A tryptophan stood out in the target site, on a helix of a Cro/CI family transcriptional regulator from Achromobacter, where the first light-chain loop of an antibody Fv gathered against it. All structures and binding effects here were predicted by computation, and none was measured.

Target: MLAHSEAQAIVRTAIRNAGGVTKWARRFGIQRGSIYEWIERAEVPSDRAVIIERESCGVAKRQDLRPNDYWDWWPDLPRPKERE

Starting Fv: VH: EVQLLESGGGLVQPGGSLRLSCAASGFTFSTRYMSWVRQAPGKGLEWVSSIILDGSYTYYADSVKGRFTISRDNSKNTLYLQMNSLRAEDTAVYYCARFDFGLSLSESNQDVWGQGTTVTVSS VL: QAVLTQPASLSASPGASASLTCTLRSGRSISQAQVYWYQQKPGSPPQYLLRYLSEDIKQQGSGVPSRFSGSKDASANAGILLISGLQSEDEADYYCMISKRSRRVFGGGTKLTVL

Predicted starting complex, target first:
């Protein structure tokens, strides 16, 4: 598993590259604070991660939106060699 | 239209081997995650093994790990299960299954099950 | 160790509704899991009914009547298969399934009897 701060950075970067916190808060009809909480936990909700990947045309990927458990939810994605 | 047809089941003694095959048609086999699921008589469904698209990752239930090997031949649209060191508790109907995840931009299709092939391990 | 727990049996009358539960053991939230449902009649292979992750990410199987629907009960940490307007043909075994640690995990199944 990645260190929590590394995972937070990956999620933050993925959301920024996909258009940023304000864009996705508007898209989902939620406050920006909710997206900052996802970044703090390094876990975008699994259904929201699917939507972000689809609508960003793959700029943000599910594995970058849940870096420490994506293989549990999406078995089509192989788990990283260095982990469990 | 979409079809999965298992074959290779039969009667075998404990310690024996069998190789199951699953012929796939009606879809692009090489792009699909494929699985084996078994069901012992009168019991529920038990996942056995899965293999990703190019075969580079395989997954096994603890009950079969080390004894069973899943493989695929994408040029023949065929999924295989090599079963070695068979035990009485491996007696079951074995289903070939295509599980769809519906999570990516490439498409979304529903799950498909084969008709099953029966494996009986008995003295 | 059962990861998904389903009641072994459930009975309901024709025309009524049946709510079939699929409870995920503690340690993981059902809210993050895509829950699959299958119907199996005696002597037949399982048939796909539907999958449910959220209201925004779900799929009804082809030919599956709209009276079958998926949902979740967060307080019980459970996936739910709702069958409304029960018909005698709905009498069957019902299985749920999720992904966990790169594995497929089935519940033990519920035998639904329509009386």
């Amino acid at each position: 598993m990645l260190a929590h701060s590394e995972a937070q950075a990956i999620v933050r970067t993925a959301i920024r590259n996909a258009g940023g916190v304000t864009k996705w808060a508007r898209r989902f009809g939620i406050q920006r604070g909710s997206i900052y909480e996802w970044i703090e936990r390094a876990e975008v909700p699994s259904d929201r991660a699917v939507i972000i990947e689809r609508e960003s045309c793959g700029v943000a990927k599910r594995q970058d939106l849940r870096p420490n458990d994506y293989w549990d939810w999406w078995p089509d994605l192989p788990r990283p060699k260095e982990r469990e | 239209e979409v079809q999965l047809l298992e074959s290779g089941g039969g009667l075998v003694q404990p310690g024996g081997s069998l190789r199951l095959s699953c012929a796939a048609s009606g879809f692009t086999f090489s792009t699909r995650y494929m699985s084996w699921v078994r069901q012992a008589p009168g019991k529920g469904l038990e996942w056995v093994s899965s293999i990703i698209l190019d075969g580079s990752y395989t997954y096994y239930a603890d009950s079969v790990k080390g004894r069973f090997t899943i493989s695929r031949d994408n040029s023949k649209n065929t999924l295989y299960l090599q079963m070695n060191s068979l035990r009485a508790e491996d007696t079951a109907v074995y289903y070939c299954a295509r599980f769809d995840f519906g999570l990516s931009l490439s498409e979304s299709n529903q799950d498909v099950w084969g008709q099953g092939t029966t494996v009986t391990v008995s003295s | 160790q059962a990861v998904l727990t389903q009641p072994a049996s459930l009975s309901a009358s024709p025309g009524a509704s049946a709510s079939l539960t699929c409870t995920l053991r503690s340690g993981r939230s059902i809210s993050q899991a895509q829950v699959y449902w299958y119907q199996q009649k005696p002597g037949s292979p399982p048939q796909y009914l539907l999958r449910y992750l959220s209201e925004d990410i779900k799929q009804q199987g082809s030919g599956v009547p709209s009276r079958f629907s998926g949902s979740k009960d967060a307080s019980a940490n459970a996936g739910i298969l709702l069958i409304s307007g029960l018909q005698s043909e709905d009498e069957a075994d019902y299985y749920c399934m999720i992904s966990k640690r790169s594995r497929r995990v089935f519940g033990g199944g519920t035998k639904l009897t329509v009386l």

Binder residues carry H: (heavy) or L: (light) and are numbered sequentially along each chain; target residues have no prefix. At the start, the light chain covered that tryptophan, W73, and the helix around D47, while the heavy chain reached V50, R54, R62, P75 and P78.

The first mutant, S to T at position L:29, was predicted to bind more weakly than the start. The serine had only grazed W73. The mutant could not be placed reliably, and so faint a contact did not explain the loss.

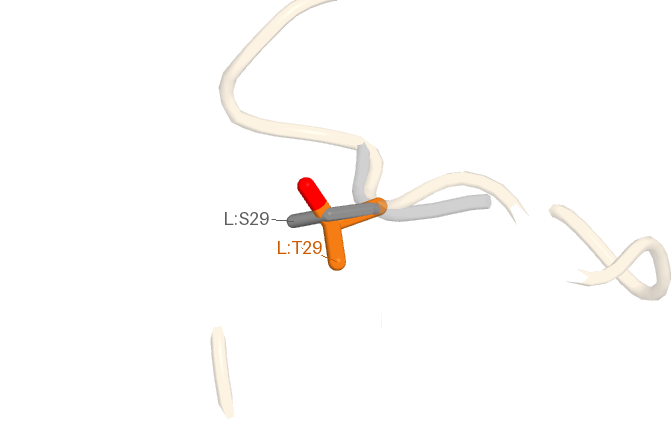
S to T at L:29, overlaid on the earlier pose with no target residue near enough to draw; close-ups show old side chains gray, new ones orange and target residues blue. The close-ups each come from a single predicted structure, whose polar contacts are dashed; the text goes by what most predictions agree on, which may be fewer bonds.

G to E at position H:102, with S to G at L:54, was predicted to weaken binding. The H:G102 backbone had hydrogen-bonded to R54, and L:S54 to D47. No dependable pose emerged; either the missing hydroxyl or the added bulk and charge could have been responsible.

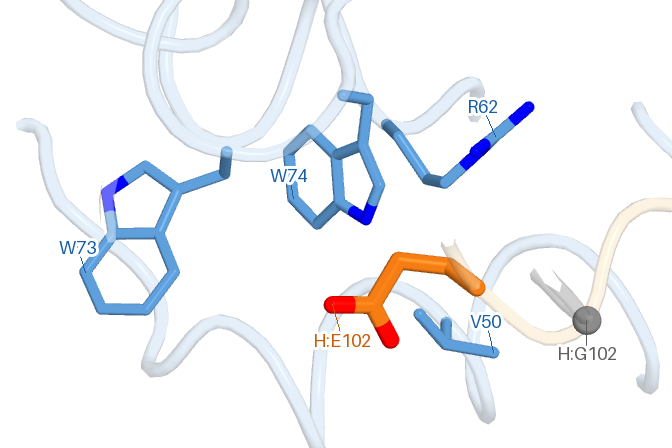
G to E at H:102, with target V50, R62, W73 and W74.

Pairing Y to F at position H:33 with L to D at H:105 gave much weaker predicted binding. H:Y33 had rested on P75, and H:L105 on R54 and C57. Aspartate may have been a poor substitute for leucine's nonpolar packing, but the pose was uncertain and neither mutation was tested alone.

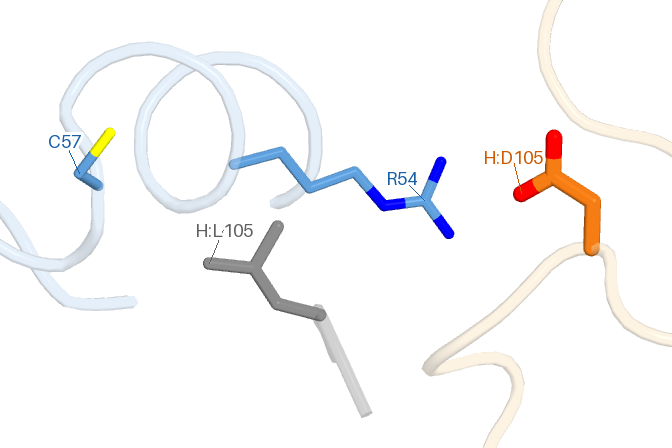
L to D at H:105, overlaid on the earlier pose beside target R54 and C57.

A mutant carrying S to G at position L:31 and A to R at L:33 was predicted to bind more weakly. L:S31 had brushed S46, and L:A33 had sat against W73. Arginine perhaps crowded the tryptophan, or glycine loosened the loop; no trustworthy pose was available to decide.

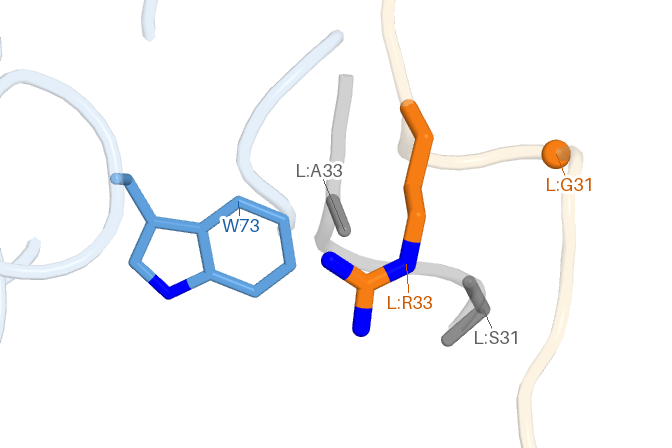
A to R at L:33 and S to G at L:31, with target W73.

D to E at position L:56 was predicted to strengthen binding, and this mutant replaced the start as the running best. The aspartate had formed a salt bridge with R48 but lay near the negative D47. Glutamate, one carbon longer, kept that bridge, added one to R27 and leaned on I51. The extra reach apparently outweighed a new proximity to another acid, E55.

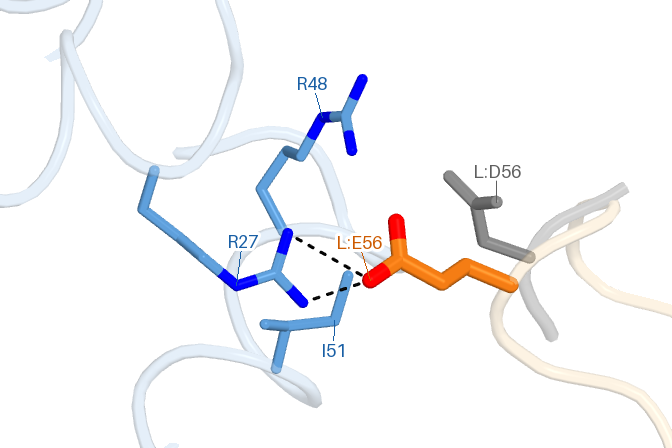
D to E at L:56, with target R27, R48 and I51.

With L to I at position H:103 and Q to E at L:32, the Fv was predicted to bind more tightly, and both mutations were carried forward. H:I103 kept the packing against V50 and R62 and added E53, while H:I52 gained contact with P78. L:E32 stayed on W73, extended the hydrogen bonding to S46 and turned a hydrogen bond with R66 into a salt bridge. That charge pairing plausibly helped, though the credit could not be divided.

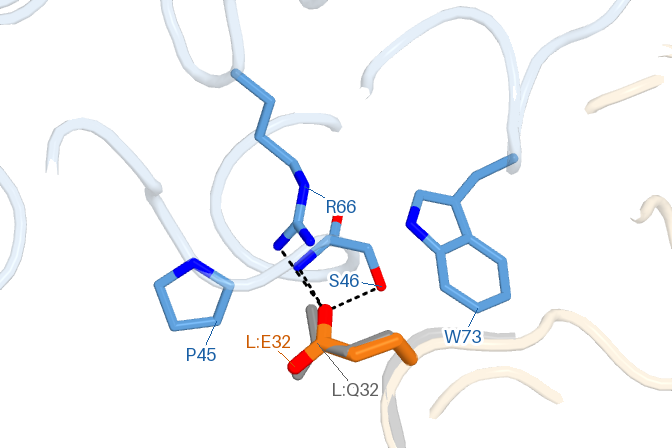
Q to E at L:32, with target P45, S46, R66 and W73.

L to Y at position L:53, together with E to F at L:56, was predicted to weaken binding greatly. L:L53 had lain against D47, and L:E56 had bridged R27 and R48. The new pose was unresolved, but phenylalanine cannot form salt bridges, and tyrosine may have been too bulky.

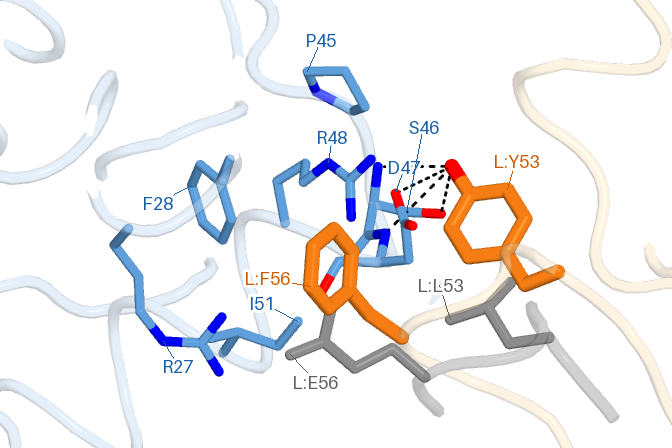
E to F at L:56 and L to Y at L:53, with target residues including R27, D47, R48 and I51.

Predicted binding weakened with G to R at position H:102. Glycine's backbone hydrogen bond to R54 disappeared, and the arginine merely skimmed D76. H:I52 also lost contact with D76, as did H:I103 with R62, suggesting that a large side chain here unsettled the heavy-chain loops.

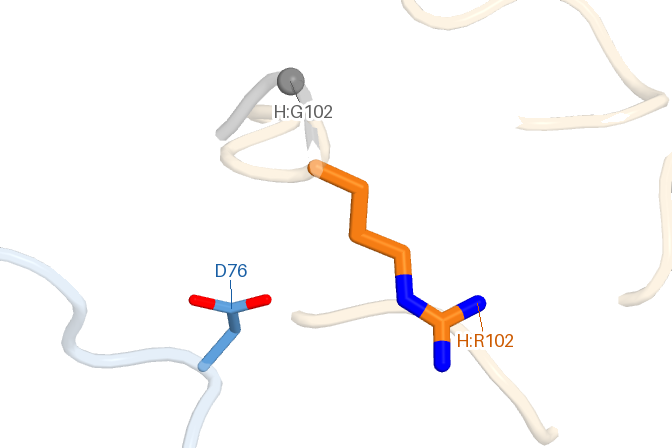
G to R at H:102 near target D76, with the old binder overlaid on the new pose.

I to Y at position H:103 produced a mutant predicted to bind far more weakly. Isoleucine had fitted among V50, E53 and R62, whereas tyrosine retained only V50. H:I52 came away from D76 and P78, and L:S54 lost its hydrogen bond to D47. The ring probably fitted badly enough to disturb both chains.

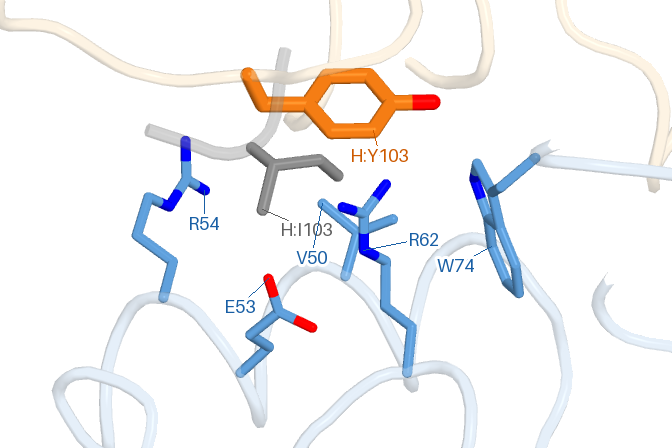
I to Y at H:103, with target V50, E53, R54, R62 and W74.

L to F at position L:53 was predicted to weaken binding sharply. Leucine had packed against D47, and the mutant had no convincing placement. Like the earlier tyrosine mutant, but now in isolation, it suggested that this spot had little room for an aromatic ring.

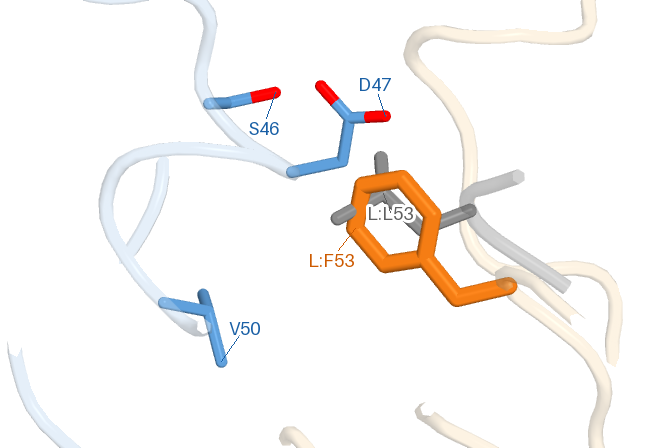
L to F at L:53, with target S46, D47 and V50.

The mutant with R to L at position L:104 was predicted to bind much more tightly and became the running best. Arginine had pressed on P75, which leucine hardly reached, so direct contact did not explain the gain. Nearby, L:K100 formed a backbone-to-backbone hydrogen bond with D72 and L:S102 bonded to the W71 backbone, although H:F101 lost D76. Removing the long, charged side chain may have let CDR-L3 settle against the target.

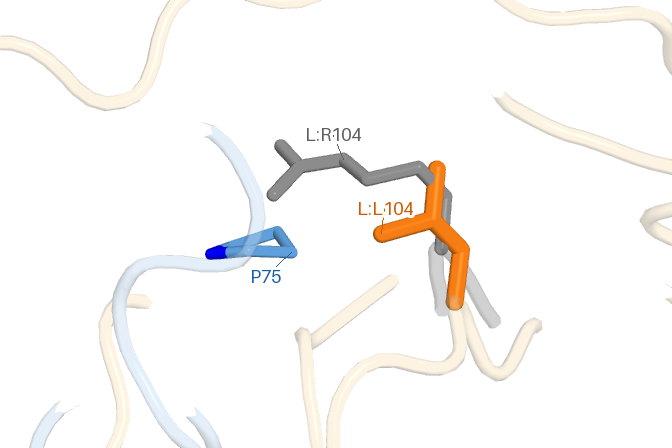
R to L at L:104, with target P75.

I to L at position H:52 left predicted binding essentially unchanged and was not kept. Both isomers packed against D76 and P78, so branching seemed unimportant here. The bond from L:S102 to W71 was lost at no evident cost.

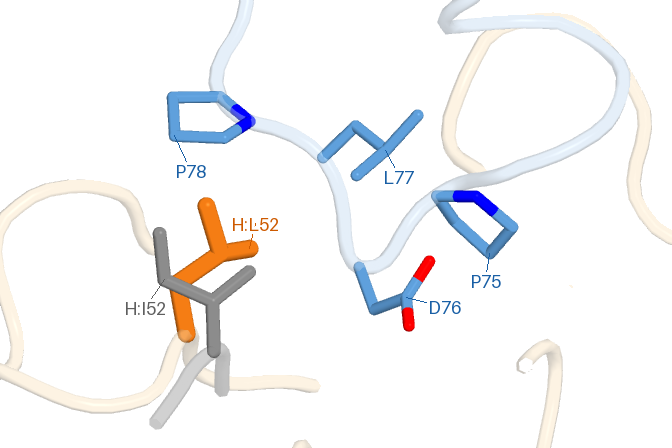
I to L at H:52, with target P75, D76, L77 and P78.

S to G at position L:99 was predicted to be about neutral, and the running best stood. Serine had bonded to the D72 backbone and touched W73 and P75; glycine only grazed D72 and P75. H:Y57 lost R79 and L:K100 lost D72, but gains elsewhere, including H:F101 on D76 and L:L104 on P75, may have compensated.

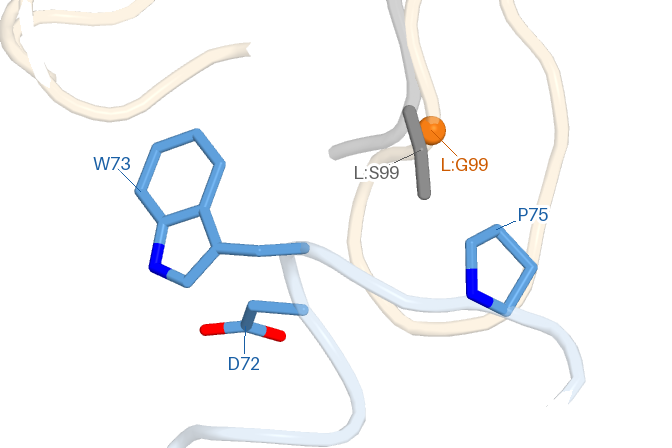
S to G at L:99, with target D72, W73 and P75.

Combining G to W at position H:102 with E to I at L:32 was predicted to weaken binding severely. Tryptophan lay against R62, which glycine had scarcely touched, while H:I52 and H:Y57 left P78. L:I32 kept its backbone bond to S46 and its W73 contact but lost the R66 salt bridge and the side-chain bonds to S46. Either mutation could have driven the loss.

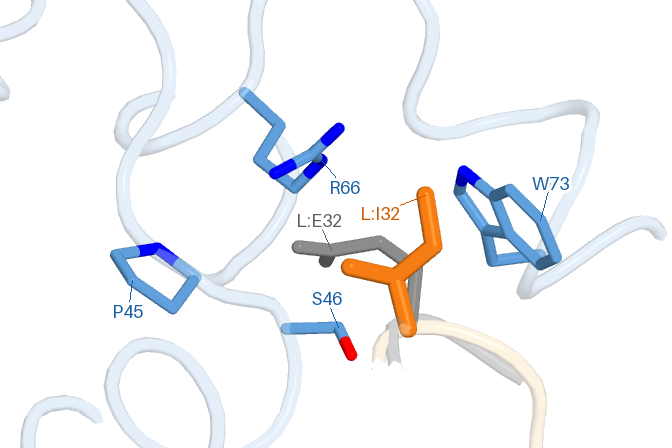
E to I at L:32, with target P45, S46, R66 and W73.

After I to N at position H:103 and S to H at L:99, the Fv was predicted to bind more weakly. The pose shifted, and H:N103 left V50, E53, R54 and R62 to bond with D76 and touch L77. L:H99 kept W73 and P75 but not the D72 backbone bond, and H:I52 lost its packing. New contacts with D76, including a salt bridge from H:R32, apparently fell short of replacing these.

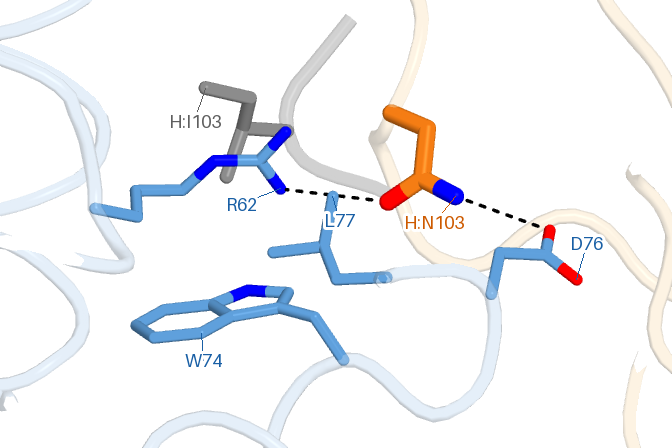
I to N at H:103 with target R62, W74, D76 and L77, the old binder overlaid on the new pose.

The overall best carried L:E56, H:I103, L:E32 and L:L104, and was predicted to bind far more tightly than the start, with a confidently modelled interface.

Final Fv: VH: EVQLLESGGGLVQPGGSLRLSCAASGFTFSTRYMSWVRQAPGKGLEWVSSIILDGSYTYYADSVKGRFTISRDNSKNTLYLQMNSLRAEDTAVYYCARFDFGISLSESNQDVWGQGTTVTVSS VL: QAVLTQPASLSASPGASASLTCTLRSGRSISEAQVYWYQQKPGSPPQYLLRYLSEEIKQQGSGVPSRFSGSKDASANAGILLISGLQSEDEADYYCMISKRSRLVFGGGTKLTVL

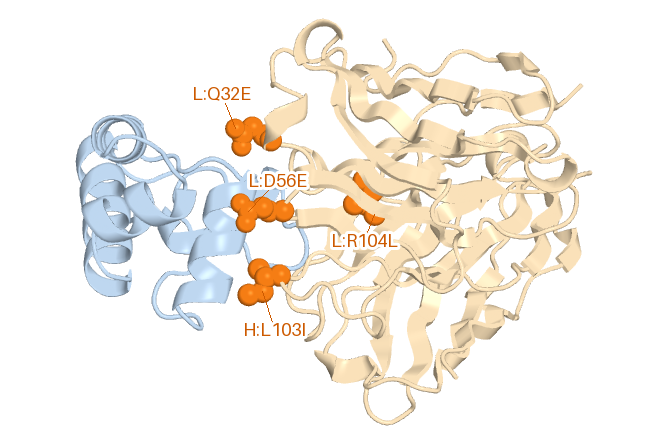
The whole final complex, with the target pale blue, the binder pale orange and side chains that differ from the start as orange spheres.

For this target, the predictions favored glutamates facing its arginines: L:E56 reaching R27 and R48, and L:E32 pairing with R66, although the latter was only tested alongside other mutations. They favored aliphatic side chains at H:103 against V50, at L:53 beside D47, and at L:104, where leucine accompanied new CDR-L3 bonds to the backbone of W71 and D72. L:A33 covered W73, while H:Y33, H:F101 and H:Y57 covered P75 and P78. H:52 accepted I or L, and L:99 accepted S or G.

The clearest things to avoid were aromatic rings at L:53 and H:103 and a large side chain in place of H:G102. Paired mutations also argued, less directly, against replacing either glutamate with a nonpolar residue.